# Mutating a minibinder against a polyketide cyclase

The target is a polyketide cyclase from Gammaproteobacteria: MTSESTSTIDIDLPLEKSWEILRDFTQAVNYVPNLTGCELHPGPEEGKGASRRVFQKNGKFLDETVTHWREKQGFVIRLHEGDGPAPAPFREACFIYKIQPKGEKTQLTTTMSYTVRFGFLGKLLDKLFVKKALDGAVNKIARNMKSYYETGVPSNKTISKA

The starting design is an 82-residue minibinder: MSLRERVLARLARLIRRTKRYLGEYAGIPRGSMSGDLKDDIAVAKSDLKAAQVLYRMVSRDPGWTDEQLNQIVVYLDFMESF

In silico complex, binder last:
Amino acid sequence: MTSESTSTIDIDLPLEKSWEILRDFTQAVNYVPNLTGCELHPGPEEGKGASRRVFQKNGKFLDETVTHWREKQGFVIRLHEGDGPAPAPFREACFIYKIQPKGEKTQLTTTMSYTVRFGFLGKLLDKLFVKKALDGAVNKIARNMKSYYETGVPSNKTISKA
Amino acid sequence: MSLRERVLARLARLIRRTKRYLGEYAGIPRGSMSGDLKDDIAVAKSDLKAAQVLYRMVSRDPGWTDEQLNQIVVYLDFMESF
Repeated sequence: MTSESTSTIDIDLPLEKSWEILRDFTQAVNYVPNLTGCELHPGPEEGKGASRRVFQKNGKFLDETVTHWREKQGFVIRLHEGDGPAPAPFREACFIYKIQPKGEKTQLTTTMSYTVRFGFLGKLLDKLFVKKALDGAVNKIARNMKSYYETGVPSNKTISKA
Repeated sequence: MSLRERVLARLARLIRRTKRYLGEYAGIPRGSMSGDLKDDIAVAKSDLKAAQVLYRMVSRDPGWTDEQLNQIVVYLDFMESF
């Protein structure tokens, strides 16, 4: 069973300007909470097959590889660890960025789509804990993207959250 | 400590920490809060309820296997990364 957490927000920029920021696969550190760095894997720097390693405050890392790319519309990244599957507790996970014009602004939709490990107990723990945490994270990513796109100021607000 | 006792202790700490966090914002009008803070509070309330439910489930039934308890640990580790 696939779970989804999604957020939709308006960015006060024309679509083309929003796309120029979104397509730069190195910029996630500026708006995704708790990231400390990003390195591109060898290969494409954008489009299908572009791949990056993002580093987290807790010392862990996550690999993200573009599986689908639509020019000026968005892309899908698959979450994984090296040659392995998605990190625990996920069995599979992807993050989806979609943009479309809304008048002279951009409508951004961010979605985490995932399945969890450990059968029925895992589905229960997703419902109890993971789904709500991801709803919050997806919303925060969307708000940080809006702020960063509109002001050019990276998000560093995750530093004082604890 | 047994694995079961360790899981219960982690859940108890999560409950205490979450109650303390929510208490810091008790009585503050929602209209004066940022969207990020409102979301953090909503997640914390959900986490508290979930942790209390899970604590009761584990504490009331000694039949949880180590495999099941380790699966809970995987999820608790994930939640601590937020």

The site is largely hydrophobic. Target loops supply P89, F90, F118 and F129, next to the helical residues L121, L124, L125, L128 and V130, while K132, N139, K140 and R143 form a polar, positively charged edge. The binder meets this surface mainly with its second and third helices.

All structures and effects on binding reported here come from computation, not experiment. Each mutant is made from the running best, initially the starting design.

## Helix 2, from the charged edge to target F129

The first mutation, D39→T, replaces a binder aspartate that forms a salt bridge with target R143. Carrying it, the binder is predicted to bind worse than the running best. The threonine lies against target G136 and hydrogen-bonds to N139, but these contacts apparently do not repay the loss of the charge pair. D39 stays.

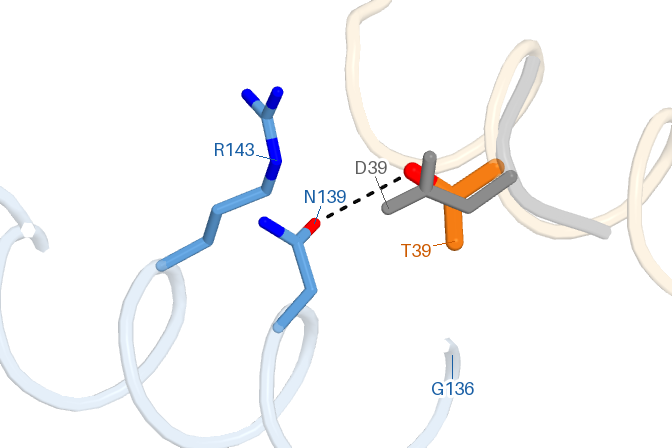
D39→T beside target G136, N139 and R143, with the old side chain in gray, the new one in orange and target residues in blue. Here and below, any dashes link polar atoms that lie close in one sampled model; a bond that most other predictions lack is treated as absent in the text.

A51→E puts a charge where the binder's alanine rests on target F129. The mutation seems to leave predicted affinity intact and is not kept. Glutamate still touches F129, perhaps through the nonpolar stem of its side chain, and finds no additional partner.

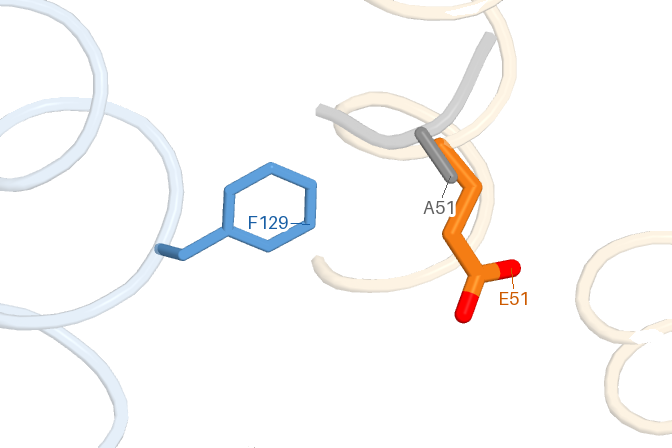
A51→E beside target F129.

## Helix 3 at the target's P89–F90 loop

F78→M changes a binder ring that sits against target P89, F90 and V130. This variant is dropped: it binds the target worse in the model. Methionine reaches the same residues, and binder V74 gains contact with target A88. A flexible chain probably fills this spot less well than a broad, rigid ring.

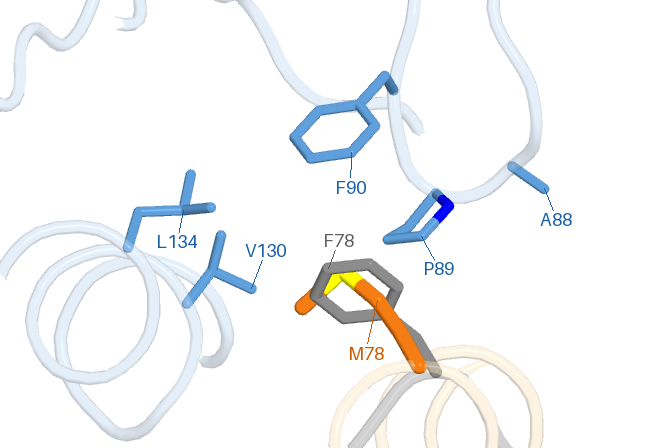
F78→M among target A88, P89, F90, V130 and L134.

F78→I swaps the same ring, with the same partners, for a branched side chain. The variant's predicted affinity sinks far below that of the running best, so F78 stays. No reliable bound arrangement emerges, leaving no contacts to interpret. Together with the methionine result, this suggests that hydrophobicity alone is not enough here.

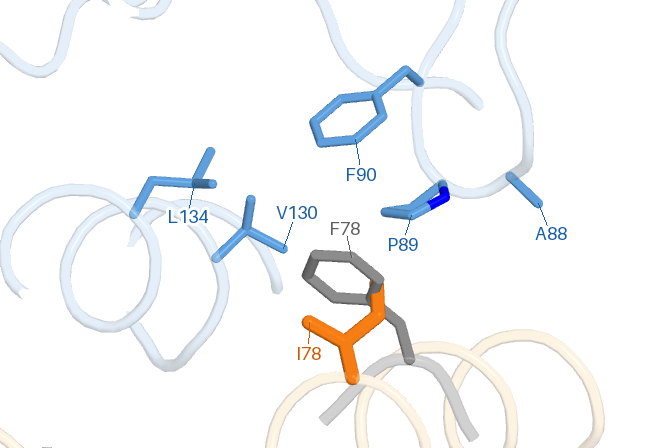
F78→I with target A88, P89, F90, V130 and L134.

## Helix 2 near target K140 and L128

D40→L removes a binder aspartate that only grazes target K140. Judged against the running best, it confers no real change in computed binding and is set aside. Leucine makes no lasting contact with the target, and binder A51 loses touch with target F129. Neither original contact seems to contribute much.

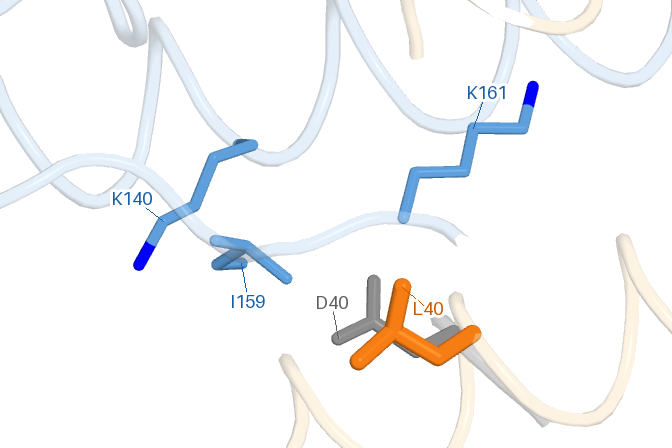
D40→L with target K140, I159 and K161.

A50→L enlarges a binder alanine tucked against target L128 and F129. With this leucine, the binder is expected to bind far worse than the running best, and the mutation is discarded. The model cannot place the mutant on the target with confidence. A plausible reason is that the helix lies too close to the target here to admit a larger side chain.

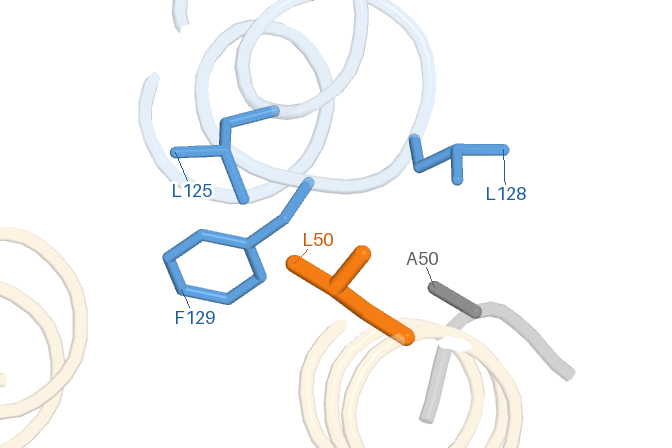
A50→L with target L125, L128 and F129.

## The margins of helix 3

E67→T removes a negative charge from a binder position that has no consistent partner on the target. The mutation seems to enhance predicted affinity greatly, and this mutant becomes the running best. Threonine has no consistent partner either, so the contacts do not explain the gain.

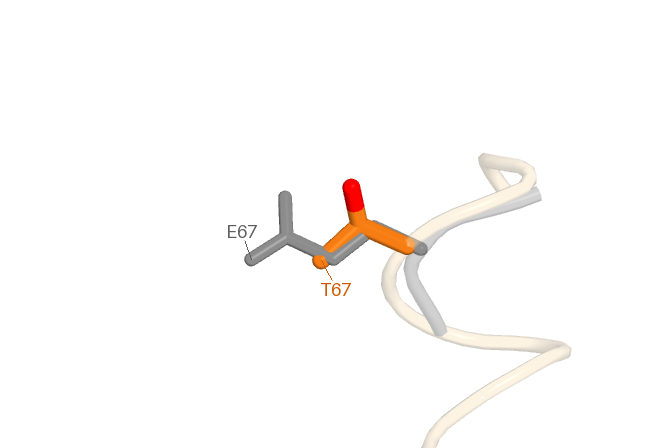
E67→T, with no target residue near enough to draw.

D77→R, made with T67 in place, reverses the charge of another binder residue that lacks stable contact with the target. The variant is dropped, as its modelled binding is worse. Arginine also fails to engage the target. Long-range repulsion from the site's basic residues is conceivable, but the contacts offer no explanation.

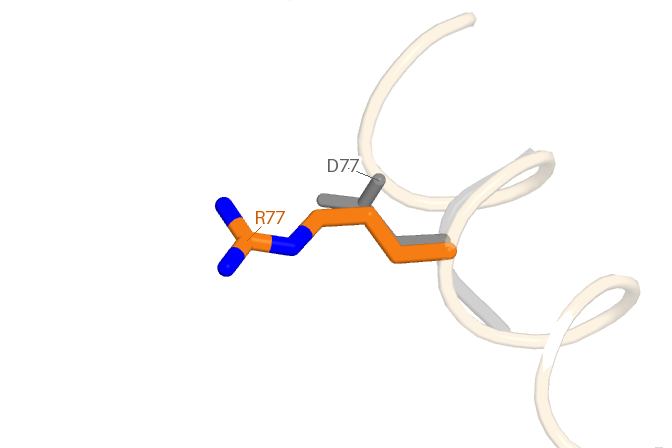
D77→R, with no target residue within drawing range.

## Helix 2 beside target F129

D47→G strips the side chain from a binder residue that just brushes target F129. The variant's predicted affinity rises above that of the running best, and G47 is carried forward with T67.

Glycine also only brushes F129, but contacts change along the helix. Binder V43 now meets F129, while binder A50, A51 and L54 lose it. Binder D39 gains contact with target G136 and a hydrogen bond to N139, keeping its salt bridge. Removing the aspartate may let the helix settle more snugly toward the polar edge.

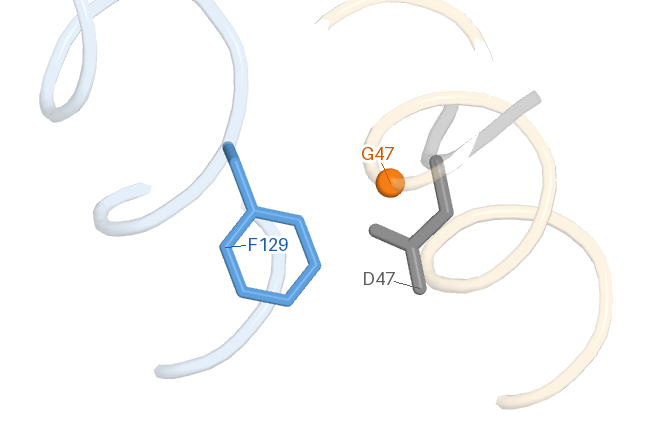
D47→G beside target F129.

## Helix 3 around target F118

Q71→E turns a binder amide that leans on target F118 into an acid. Compared with the running best, it leaves computed binding about the same and is not adopted. Glutamate keeps the F118 contact, which probably depends on the shape the two side chains share.

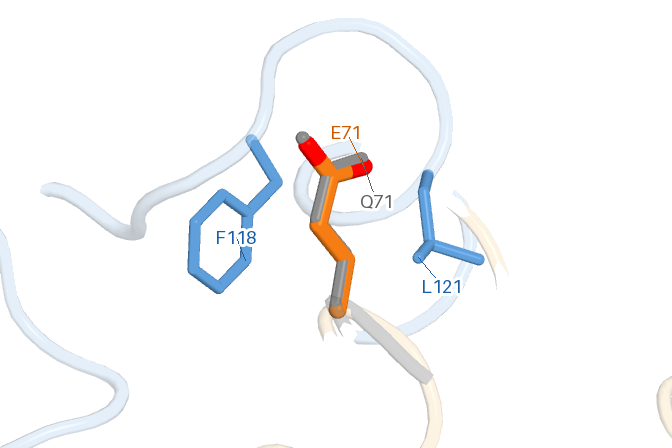
Q71→E beside target F118 and L121.

Y75→S shortens a binder residue that nestles among target P89, F118, G122, L125 and V130 and hydrogen-bonds to the backbone of R117. Carrying serine, the binder is predicted to bind far worse than the running best, so Y75 stays.

Serine retains only the L125 contact, and the binder shifts on the target. Binder A50 and L54 regain target F129, and binder W64 meets target L121. At the polar edge, binder D36 loses target K140, and binder D39 loses target G136 and N139. The tyrosine likely anchors the whole arrangement, its ring filling a hydrophobic hollow and holding its hydroxyl where serine's cannot reach.

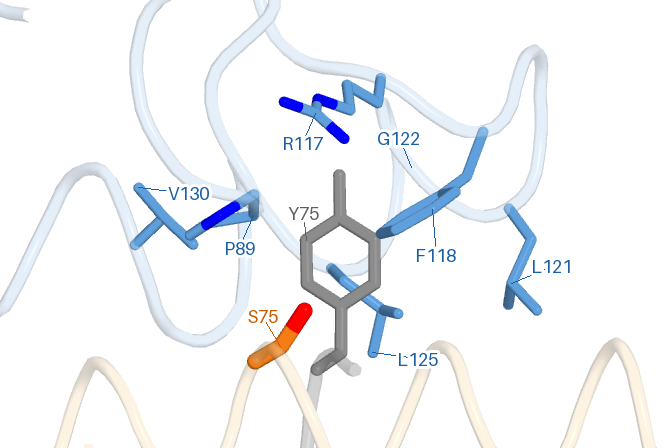
Y75→S among target P89, R117, F118, L121, G122, L125 and V130.

V74→I adds a carbon to a binder side chain touching target P89 and F118. Modelled affinity seems unaffected, and valine is retained. Isoleucine has the same partners, suggesting room for a little more bulk but no reward for it.

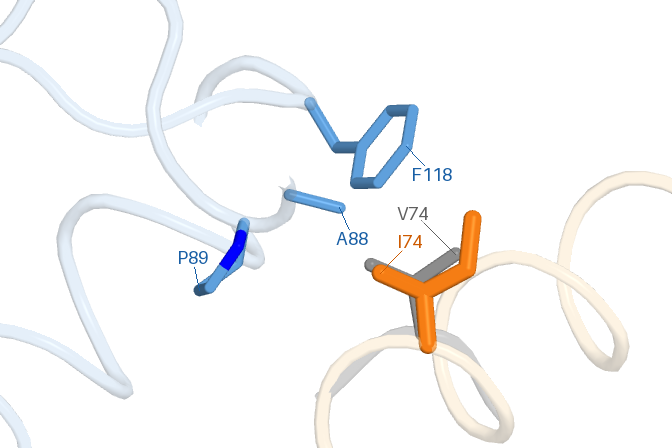
V74→I beside target A88, P89 and F118.

## Around target F129 to A133

S46→A takes the hydroxyl off a residue in binder helix 2 that contacts target F129 and K132. The variant shows no predicted gain or loss and is not kept. Alanine preserves both contacts, so the hydroxyl looks dispensable.

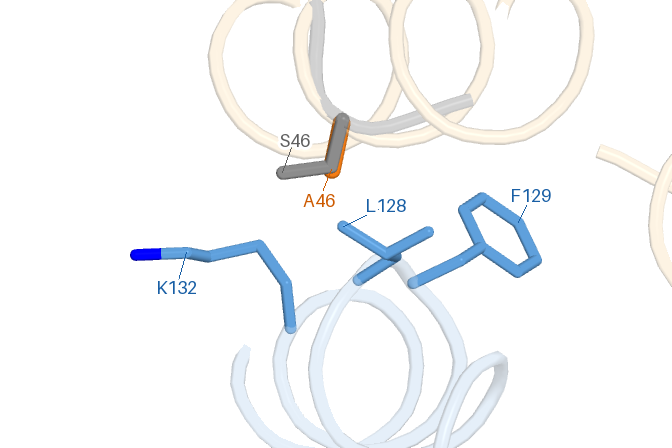
S46→A beside target L128, F129 and K132.

F82→I replaces the binder's terminal ring, which lies on target F129 and A133. The variant's expected affinity stays roughly level with that of the running best, and F82 remains. Isoleucine holds only F129, while binder F78 picks up A133, which may offset the loss.

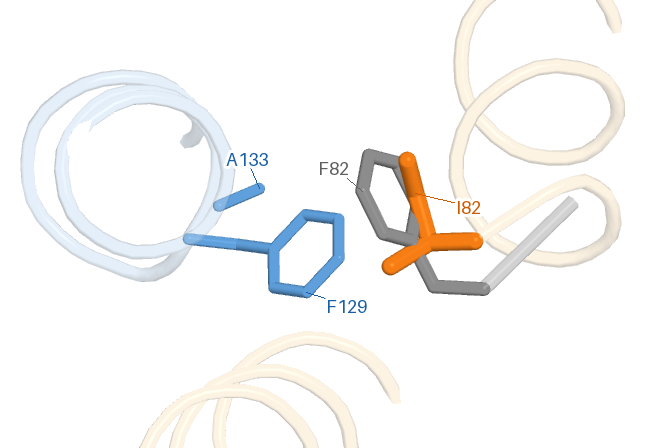
F82→I beside target F129 and A133.

F78→W enlarges the binder ring that now touches target P89, F90, F129 and V130. Judged against the running best, it confers no clear change in predicted binding and is not carried forward. Tryptophan keeps those partners and extends to target A133 and L134. Since methionine and isoleucine fare worse in the starting design, an aromatic ring seems to matter more than extra reach.

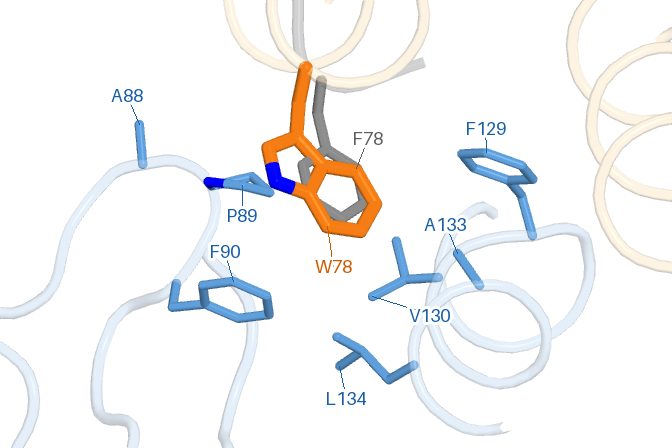
F78→W among target A88, P89, F90, F129, V130, A133 and L134.

## The whole interface

The best design overall carries E67→T and D47→G, and is predicted to bind far better than the start, with a confidently modelled interface.

Its sequence is: MSLRERVLARLARLIRRTKRYLGEYAGIPRGSMSGDLKDDIAVAKSGLKAAQVLYRMVSRDPGWTDTQLNQIVVYLDFMESF

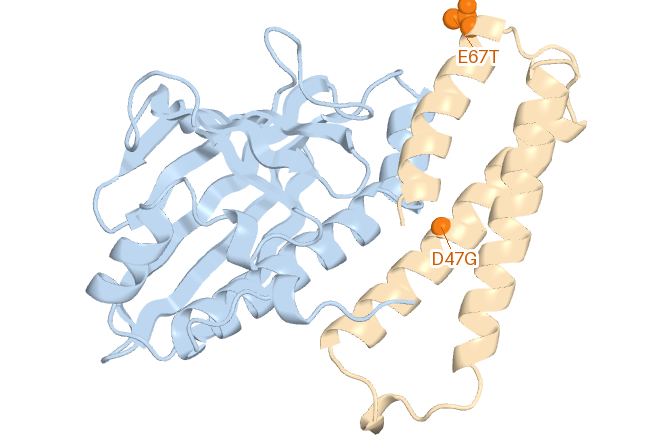
The final complex, with the target in pale blue, the binder in pale orange and side chains that differ from the start as orange spheres.

The predictions favor an aromatic core on binder helix 3: tyrosine at 75, bonding to the backbone of target R117, and phenylalanine or tryptophan at 78, against target P89, F90 and V130. On helix 2 they favor small residues, glycine at 47 and alanine at 50, near target L128 and F129. They also favor aspartate at 39, which joins the untested binder D36 in pairing with target R143. Threonine is preferred to glutamate at 67, for reasons the contacts do not reveal.

Binder positions 40, 46, 51, 71, 74 and 82 tolerate the substitutions tried, without predicted benefit. The models argue against shrinking Y75 to serine, making position 78 nonaromatic, enlarging A50 to leucine, giving up the salt bridge at 39, or placing arginine at 77.